User: The target is a PTS sugar transporter subunit IIA from Sneathia, and the binder is an antibody Fv. Residue numbers simply count along each chain as shown.
Target sequence: MYGVIVTAHGSLATGLESALKLVNGEMKNVKYCNFLETYTSEDIKEKIKKAIQELEDYEGIFILTDIMGGTPSNQAVLLSQNEKNIKVLGGVNFSMLYAAANAEGNMEVALKDILEEFKEVIGYFGQEEKSSEQALFSDGI
Starting heavy-chain and light-chain sequences: VH: EVQLQESGTELVKPGASVKISCKASGYIFTGSRSHWVKQRPEQGLEWIGYIDPFNFFTKYNEKFKVKATLTADQSSSTAYMQLNSLTSEDSAVYFCKRNFFGPDSSEYWGQGTTLTVSS VL: DIELTQSPSSLSASLGGKVTITCKASQDVYGYLGWYQHKPGKGPRLLIHYASKLQPGIPSRFRGSGSGRDYSFSISNLEGGDIATYYCLQYSSGYTFGGGTKLEIK

Here is the predicted structure of the unmutated complex.
């Protein structure tokens, strides 16, 4: 079982919390760190650091950020350096949060599974089924 | 209290299909994965796969990827497993299960569905 | 595609005795290995997770150990209620059960 930290600009992190609460109920393994308009880089760093400490008893921590290279993401990456059990992801949506909150097993495998689930549920209505293990499409036949 | 109620015993012919149900109660169905496990006396236990009932994402053991299809119905809190092209090798007890490990220390299995495939 | 080789396939032991079951993985499972007890007519019961951690309510006479590819499980002070089939389960990558060990008590 993994701890999860959501950190993002504005109130996006607590917005995702409100949605997860409807679908899963309260999740003890998930913490939320808003990067509010009045915050400095040090403010969000301290919130993420506190969240990491609160989740220290988990096998590892997934930190889900909104924008790769944004301030929350950069602070999360810095805090994760020299920590084998912290992985930082960008582009958080509800499906990524759901998958991370339910992740188990080896952390490298769990990370790949979170990203696979995230990618598999992105689409638009009327799109063709993704070619996976059911059928092989060969361009240029 | 958490309960997983499976459909009853099935007797089917080779080549047919069967759909096994697992009705969940006592927890938020969309908040946990639904797993399926096959049990045969001489072969032991085999993990088939899971479905996330929230977004219908599935993951399968490669051995079962063609044999089994996992679906879910959020409105009835029910997970389904369809088994296709049945053979005698598919005769087994099939269990549904919540997450193997979770924030809740409770572990719940369905009562099992006995499938018999006979000519 | 992680395979588990569980040994032995069956055991017979006396009340009050001790048994040991081994589980060898085809590759490193990093301690993500559990032990299940399965009695006929019931769903499997998880005894131990993460190689050595007892589930709540499981007596300390059940013990797991190991790392890497090599794991073991023991039951001390055997009771009649311990008659069951025991399975290891790896959950490092997907889920794989061992072949099982049938325990009888004389």
């Amino acid at each position: 079982m993994y701890g999860v930290i959501v950190t993002a600009h504005g109130s996006l992190a607590t917005g995702l919390e409100s949605a997860l609460k409807l679908v899963n109920g309260e999740m003890k393994n998930v913490k939320y760190c808003n990067f509010l308009e009045t915050y400095t880089s040090e403010d969000i760093k301290e919130k993420i650091k506190k969240a990491i400490q609160e989740l220290e008893d988990y096998e590892g921590i997934f930190i889900l950020t909104d924008i790769m290279g944004g301030t929350p993401s950069n602070q999360a990456v810095l805090l994760s350096q020299n920590e084998k059990n912290i992985k930082v992801l960008g582009g958080v949506n509800f499906s990524m949060l759901y998958a991370a909150a339910n992740a188990e097993g080896n952390m490298e495998v769990a990370l790949k599974d979170i990203l696979e689930e995230f990618k598999e549920v992105i689409g638009y209505f009327g799109q063709e089924e993704k070619s996976s293990e059911q059928a092989l499409f060969s361009d240029g036949i | 209290e958490v309960q997983l109620q499976e459909s009853g015993t099935e007797l089917v012919k080779p080549g047919a299909s069967v759909k096994i149900s697992c009705k969940a109660s006592g927890y938020i169905f969309t908040g946990s994965r639904s797993h399926w496990v096959k049990q045969r006396p001489e072969q032991g236990l085999e993990w088939i796969g899971y479905i996330d009932p929230f977004n219908f994402f599935t993951k399968y053991n490669e051995k079962f990827k063609v044999k089994a299809t996992l679906t879910a119905d959020q409105s009835s809190s029910t997970a389904y497993m369809q088994l296709n092209s049945l053979t005698s090798e598919d005769s087994a007890v099939y269990f549904c299960k919540r997450n193997f490990f979770g924030p809740d220390s409770s572990e719940y299995w369905g009562q099992g569905t006995t499938l018999t495939v006979s000519s | 595609d992680i395979e588990l080789t569980q040994s032995p396939s069956s055991l017979s032991a006396s009340l009050g005795g001790k048994v040991t079951i081994t589980c060898k993985a085809s590759q490193d499972v990093y301690g993500y290995l559990g032990w299940y007890q399965h009695k006929p007519g019931k769903g499997p019961r998880l005894l131990i997770h993460y190689a050595s951690k007892l589930q709540p309510g499981i007596p300390s006479r059940f013990r797991g150990s190991g790392s890497g590819r090599d794991y073991s499980f023991s039951i001390s002070n055997l009771e009649g209620g311990d008659i069951a089939t025991y399975y290891c389960l790896q959950y490092s990558s997907g889920y794989t059960f061992g072949g099982g060990t049938k325990l009888e008590i004389k």
Structures and outcomes alike are computed from models of the interface; none of them was measured in an experiment.

In trial 1, is binding predicted to be impaired by tyrosine in place of heavy-chain Phe29 (CDR-H1), leucine in place of heavy-chain Phe54 (CDR-H2) and histidine in place of light-chain Tyr32 (CDR-L1)?

Expert: Not at all; it's predicted to be enhanced, so all three substitutions enter the template. Phe29 had no lasting contact, whereas Tyr29 packs against target Val23, Asn24 and Gly25. Leu54 keeps Val23 and Tyr98 but gives up Phe94. Light-chain Tyr32 hydrogen-bonded to target Tyr2; His32 bonds instead to Glu59 and to the backbone of Gly105 and Asn106. A polar histidine plausibly suits this polar corner, but the binder also shifts, and the three effects can't be separated.

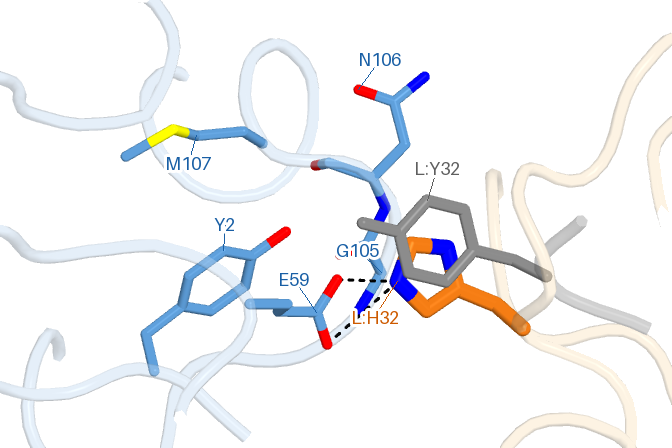
Light-chain histidine in place of Tyr32, near target Tyr2, Glu59, Gly105, Asn106 and Met107; the old side chain is gray, the new one orange and the target's residues blue. Here and below, any dashes link polar atoms that lie close in one sampled model; the description keeps to bonds found in a majority of the models.

User: I wonder if you could help me understand the effect, in trial 2, of valine in place of heavy-chain Phe57 (CDR-H2), with threonine in place of light-chain Ser92 and arginine in place of light-chain Tyr95 (both CDR-L3), on how well the binder is predicted to recognise the target.

Expert: Recognition suffers badly in the prediction, and the template stays as it was. Phe57 lies across target Glu117 and Glu120; Val57 reaches only Glu117. Thr92 still hydrogen-bonds to Asn106, and Arg95 exchanges tyrosine's hydrogen bond and packing on Glu104 for a salt bridge. The smaller valine probably covers less of the surface, though the trial doesn't isolate it.

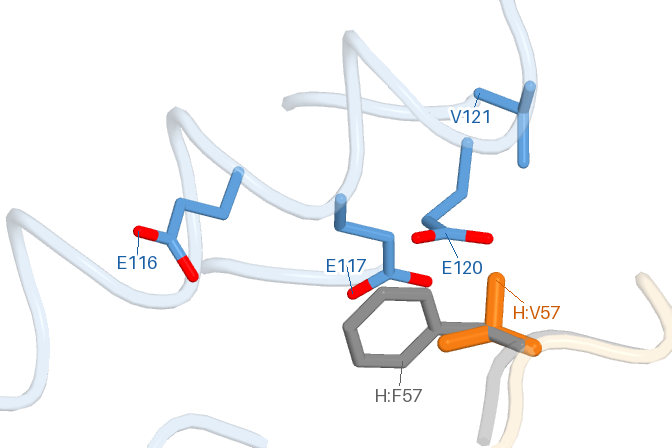
Heavy-chain valine in place of Phe57, near target Glu116, Glu117, Glu120 and Val121.

User: Could you be kind and say whether, after trial 3's serine in place of heavy-chain Thr30 (CDR-H1), methionine in place of heavy-chain Phe101 (CDR-H3) and lysine in place of light-chain Ser92, the binder is expected to attach to the target better than before?

Expert: No, it's expected to attach much less well, and the template is unchanged. There, the backbones of Thr30 and target Val23 are hydrogen-bonded, as are those of light-chain Ser92 and Asn106. Phe101 packs on Asn102, and its backbone bonds to Asn24. The variant's modelled pose is too uncertain to show what replaces these contacts, so the cause stays open.

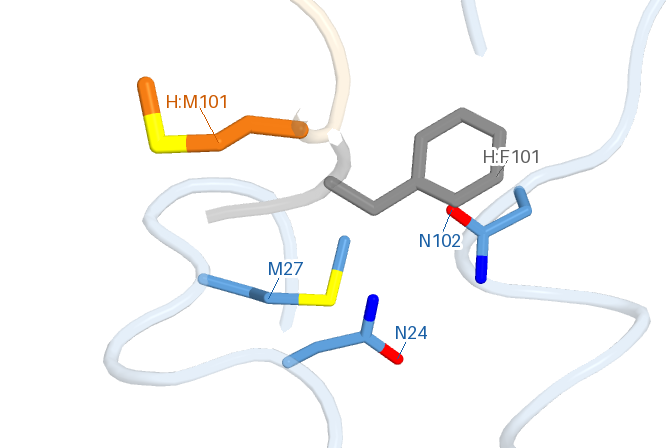
Heavy-chain methionine in place of Phe101, near target Asn24, Met27 and Asn102.

User: In trial 4, is binding predicted to be impaired by threonine in place of heavy-chain Asn55 (CDR-H2) and glycine in place of light-chain Tyr30 (CDR-L1)?

Expert: No, it's predicted to be preserved, at about the same level, and the template stays put. Asn55 hydrogen-bonds to target Glu117 and packs on Val121. Thr55 does both, perhaps because it too is small and polar. Gly30 loses Tyr30's packing on Asn106. The binder shifts as well: Tyr29 leaves Val23, Asn24 and Gly25, while Ile28 and Thr30 pick up contacts with Asn24 and Val23.

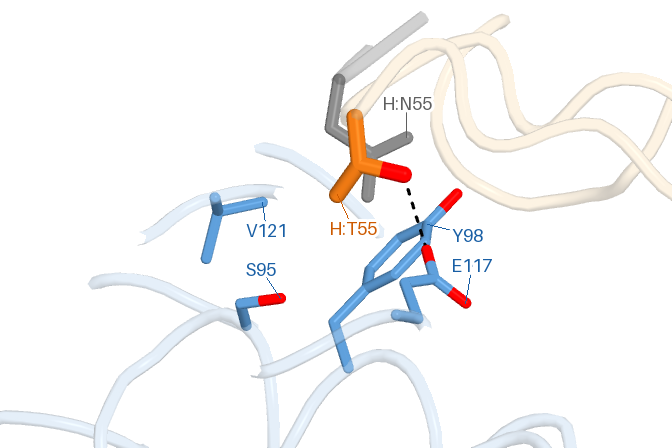
Heavy-chain threonine in place of Asn55, near target Ser95, Tyr98, Glu117 and Val121.

User: I wonder if you could help me understand the effect, in trial 5, of aspartate in place of heavy-chain Thr30 and leucine in place of heavy-chain Arg33, both in CDR-H1, on predicted recognition of the target.

Expert: Recognition suffers in the prediction, and neither substitution is kept. In the template, Arg33 forms salt bridges with target Glu104 and Glu117. Leu33 packs on Glu108 instead, in a different pose, and Asp30 has no lasting contact where Thr30 had its backbone bond to Val23. A likely factor is that uncharged leucine can't pair with the glutamates, but Asp30 may share the blame.

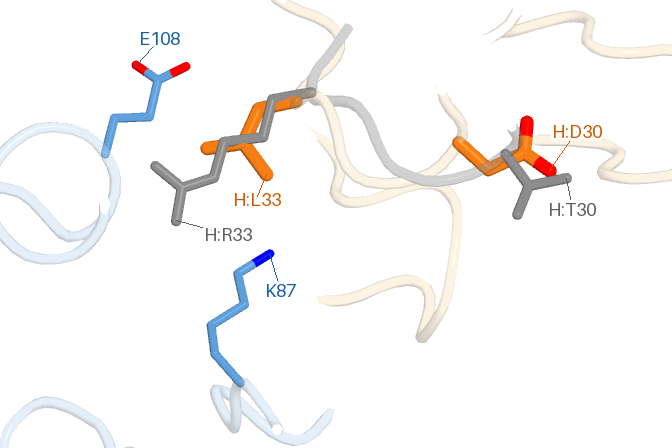
Heavy-chain leucine in place of Arg33 and aspartate in place of Thr30, near target Lys87 and Glu108, with the old binder laid onto the new pose.

User: Could you be kind and say whether, after trial 6's histidine in place of heavy-chain Lys59 (CDR-H2) and glutamine in place of heavy-chain Phe101, the binder is predicted to attach better than before?

Expert: No, much less well by prediction, so the template holds. Lys59 makes a salt bridge with target Asp113; His59 makes no stable contact. Gln101 only grazes Met1, Asn24, Met27 and Asn102, without Phe101's firm packing on Asn102 or its backbone bond to Asn24. Losing the charge pair at Asp113 probably hurts, but the two changes came together and the pose moves.

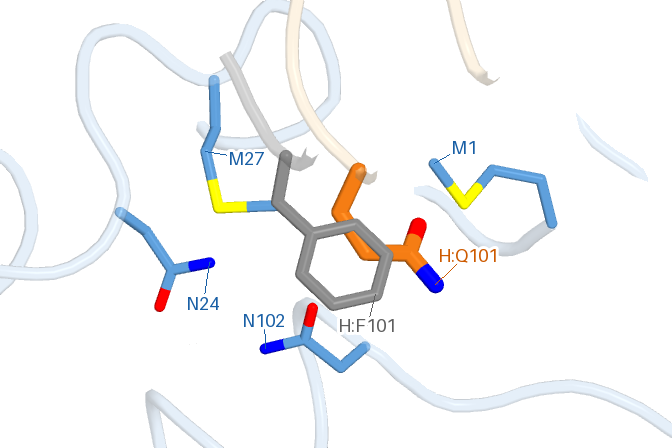
Heavy-chain glutamine in place of Phe101, near target Met1, Asn24, Met27 and Asn102.

User: In trial 7, is binding predicted to be impaired by threonine in place of heavy-chain Ile28 (CDR-H1) and tyrosine in place of light-chain His32, which restores the starting residue there?

Expert: Yes, strongly impaired in the prediction, and the template keeps Ile28 and His32. Ile28 had no settled contact, while Thr28 packs on target Val23 and Asn24. Tyr32 regains the hydrogen bond to Tyr2 but loses those to Glu59 and to the backbone of Gly105 and Asn106. In the shifted pose, Tyr29 also leaves Val23, Asn24 and Gly25, while Thr30 and Leu54 gain contacts. With gains and losses so mixed, the contacts don't fully account for so large a drop.

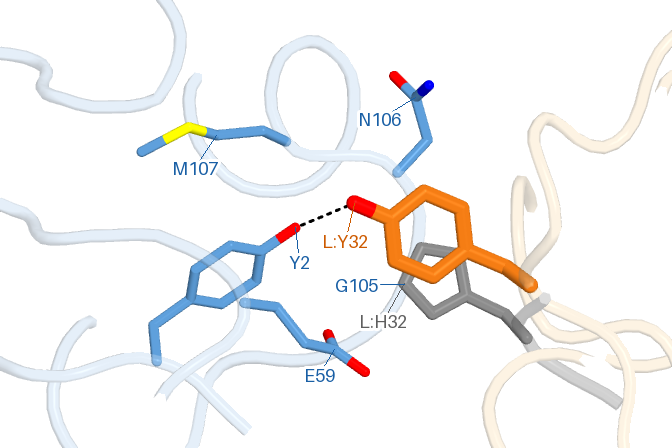
Light-chain tyrosine in place of His32, near target Tyr2, Glu59, Gly105, Asn106 and Met107.

User: I wonder if you could help me understand the effect, in trial 8, of tryptophan in place of heavy-chain Tyr29, glycine in place of heavy-chain Leu54 and tyrosine in place of heavy-chain Phe57 on predicted recognition.

Expert: Recognition suffers greatly in the prediction, and the template is unchanged. Tyr29 packs on target Val23, Asn24 and Gly25, Leu54 on Val23 and Tyr98, and Phe57 on Glu117 and Glu120. The new pose can't be trusted in detail. Glycine has no side chain to fill leucine's place, which may contribute, but no single substitution can be singled out.

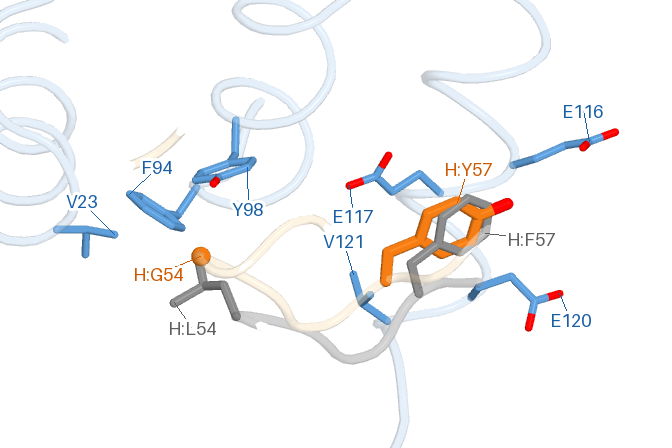
Heavy-chain tyrosine in place of Phe57 and glycine in place of Leu54, near target Val23, Phe94, Tyr98, Glu116, Glu117, Glu120 and Val121.

User: Could you be kind and say whether, after trial 9's tryptophan in place of heavy-chain Asp52 (CDR-H2) and lysine in place of heavy-chain Phe57, the binder is expected to attach better than before?

Expert: No, far less well by prediction, and the template stays. Asp52 hydrogen-bonds to and packs on target Tyr98, though its negative charge lies near that of Glu117. Phe57 packs on Glu117 and Glu120. Judged by charge alone, removing the aspartate and adding a lysine here might look helpful, yet the prediction goes the other way. The modelled pose is too unsure to say why.

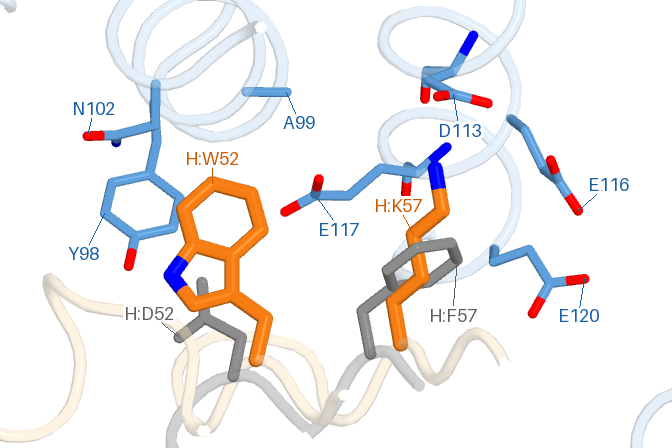
Heavy-chain lysine in place of Phe57 and tryptophan in place of Asp52, near target Tyr98, Ala99, Asn102, Asp113, Glu116, Glu117 and Glu120, with the variant laid onto the earlier design's pose.

User: In trial 10, is binding predicted to be impaired by arginine in place of heavy-chain Lys59 and arginine in place of light-chain Ser92?

Expert: Yes, severely impaired in the prediction, so neither arginine is carried forward. Lys59 pairs with target Asp113, and arginine would keep that positive charge. Ser92 is a small residue whose backbone bonds to that of Asn106, so a bulky arginine may crowd the spot. That is tentative, as the new contacts can't be read with confidence.

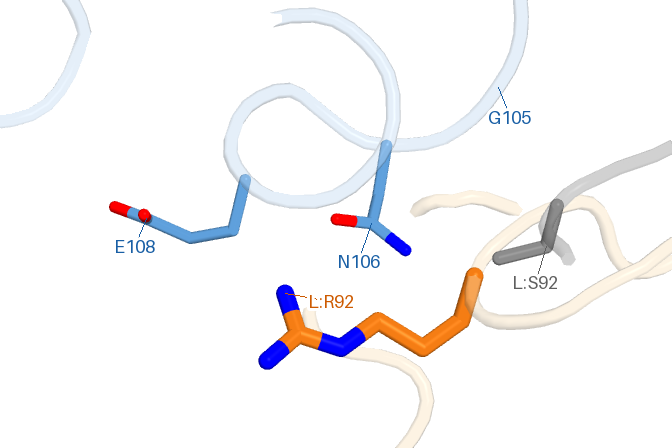
Light-chain arginine in place of Ser92, near target Gly105, Asn106 and Glu108.

User: I wonder if you could help me understand the effect, in trial 11, of serine in place of heavy-chain Gly102 (CDR-H3) and asparagine in place of light-chain Ser92 on predicted recognition.

Expert: Recognition suffers in the prediction, and the template remains. Gly102 skims target Asn24, Glu26 and Met27; Ser102 merely brushes Met1. Asn92 keeps the backbone bond to Asn106 and packs on it too. Tyr29 again leaves Val23, Asn24 and Gly25 as the pose shifts, but the same loss in trial 4 came with no real change. The contacts therefore give no clear reason.

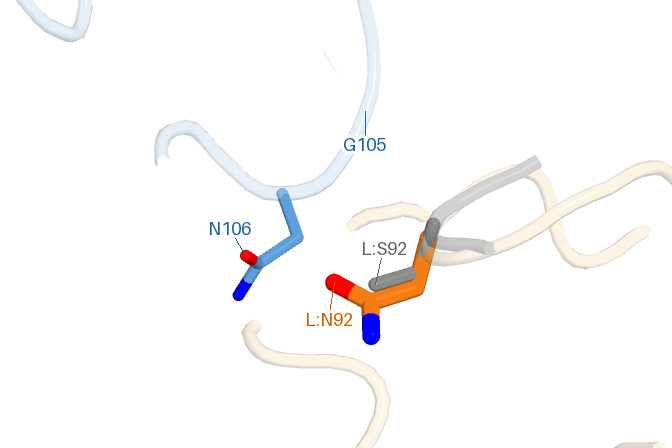
Light-chain asparagine in place of Ser92, near target Gly105 and Asn106.

User: Could you be kind and say whether, after trial 12's valine in place of heavy-chain Gly31 (CDR-H1), methionine in place of heavy-chain Leu54 and tryptophan in place of heavy-chain Asn55, the binder is predicted to attach better than before?

Expert: No, much less well by prediction, and the template is untouched. Trp55 packs on target Phe94, Ser95, Tyr98 and Val121 but loses Asn55's hydrogen bond to Glu117. Met54 keeps Val23 and drops Tyr98. Val31 packs on Val23, while its backbone bonds to Tyr98 rather than Val23. Extra packing evidently doesn't rescue the prediction; the lost polar contact at Glu117 may matter, since Thr55 kept it without harm.

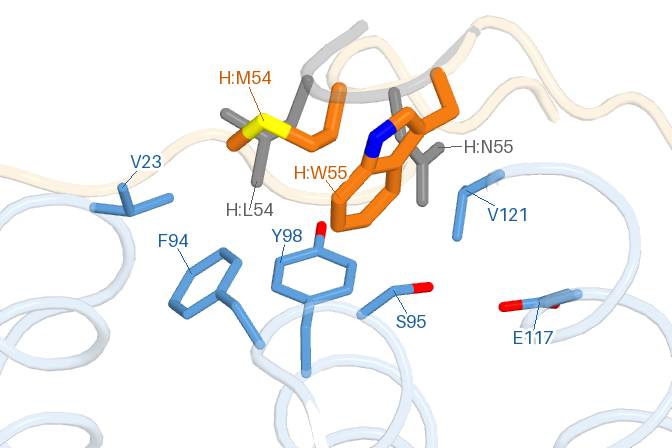
Heavy-chain tryptophan in place of Asn55 and methionine in place of Leu54, near target Val23, Phe94, Ser95, Tyr98, Glu117 and Val121.

User: In trial 13, is binding predicted to be impaired by proline in place of heavy-chain Ser105 (CDR-H3) and tryptophan in place of light-chain Tyr91 (CDR-L3)?

Expert: No, it's predicted to be enhanced, and both substitutions join the template. Their own contacts hardly explain it: Pro105 only brushes target Met1, where Ser105 had no stable contact, and Trp91 skims Glu104 and Gly105 just as Tyr91 did. Nearby, heavy-chain Asp104 gains a salt bridge with Lys28, an attraction of opposite charges that may help. Light-chain Ser92 gains a backbone bond to Asn106, while His32 loses its bond to Gly105 and Tyr50 its packing on Glu59.

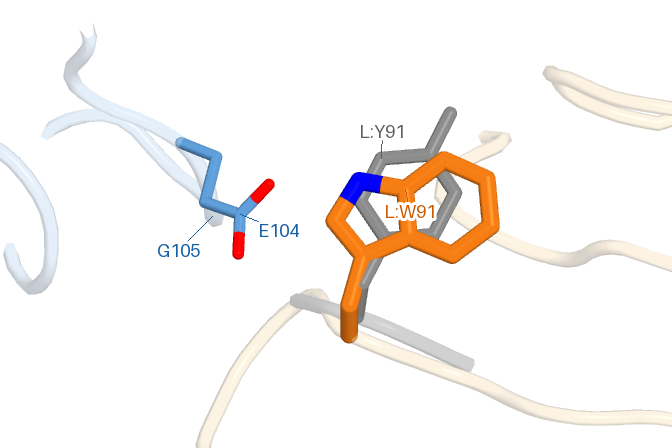
Light-chain tryptophan in place of Tyr91, near target Glu104 and Gly105.

User: I wonder if you could help me understand the effect, in trial 14, of threonine in place of heavy-chain Ile28 and methionine in place of heavy-chain Thr30 on predicted recognition.

Expert: Recognition improves in the prediction, and both substitutions are kept. Met30 retains the backbone bond to target Val23 and adds side-chain packing on it, a plausible match of two hydrophobic residues. Thr28, like Ile28 before it, has no lasting contact. The backbone of Gly31 gains a bond to Asn24, while Phe101 stops packing on that residue. The pair was tried together, so Met30's share is an inference.

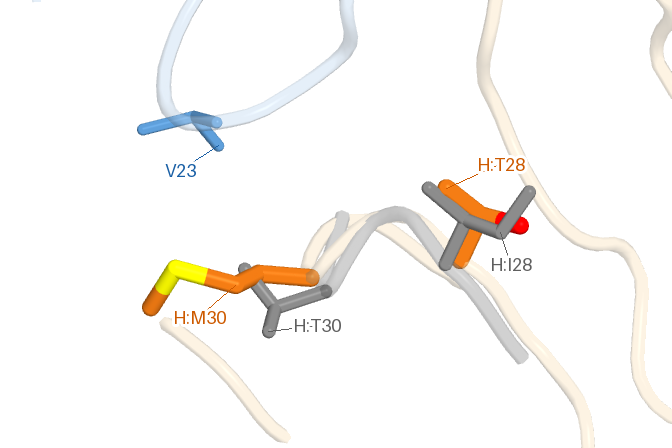
Heavy-chain methionine in place of Thr30 and threonine in place of Ile28, near target Val23.

User: Which design is the overall best?

Expert: The one from trial 14, predicted to be far better than the start. It carries heavy-chain Thr28, Tyr29, Met30, Leu54 and Pro105, and light-chain His32 and Trp91.
Final heavy-chain and light-chain sequences: VH: EVQLQESGTELVKPGASVKISCKASGYTYMGSRSHWVKQRPEQGLEWIGYIDPLNFFTKYNEKFKVKATLTADQSSSTAYMQLNSLTSEDSAVYFCKRNFFGPDPSEYWGQGTTLTVSS VL: DIELTQSPSSLSASLGGKVTITCKASQDVYGHLGWYQHKPGKGPRLLIHYASKLQPGIPSRFRGSGSGRDYSFSISNLEGGDIATYYCLQWSSGYTFGGGTKLEIK

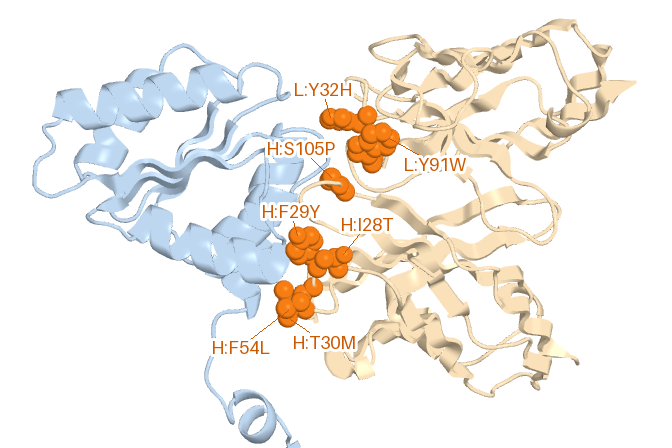
The whole final complex, with the target pale blue, the binder pale orange and the side chains that differ from the start shown as orange spheres.

User: So what does this target want from a binder?

Expert: The predictions favor a CDR-H1 that lies along target Val23, Asn24 and Gly25: an aromatic Tyr29, a hydrophobic Met30, and a Gly31 whose backbone does the bonding. Beside it, positive charges face acidic residues, with Arg33 pairing with Glu104 and Lys59 with Asp113. Replacing either went with a poorer prediction, even when arginine kept the charge at 59, though always alongside another change.

In CDR-H2, Phe57 is best left alone: valine, tyrosine and lysine all appeared in much poorer trials, never by themselves. Position 55 favors a small polar residue that bonds to Glu117, asparagine or threonine, over tryptophan. Asp52 earns its place through Tyr98 despite the nearby glutamate, and Leu54 packs there too. In CDR-H3, Phe101 packs on Tyr98 and Asn102, and both replacements tried came with large losses. Asp104 can pair with Lys28.

On the light chain, a small Ser92 suits Asn106; every larger residue tried there accompanied a worse prediction. His32 looks better than tyrosine beside Glu59, and Tyr95 bonds to and packs on Glu104. Tyr30 seems less critical, since glycine was tolerated.

What to avoid, then, is bulk at light-chain 92, loss of the positive charges, and trading polar contacts for sheer packing. Most substitutions were tried in groups, so these are leanings of the predictions, and whether any of the designs really binds is unknown.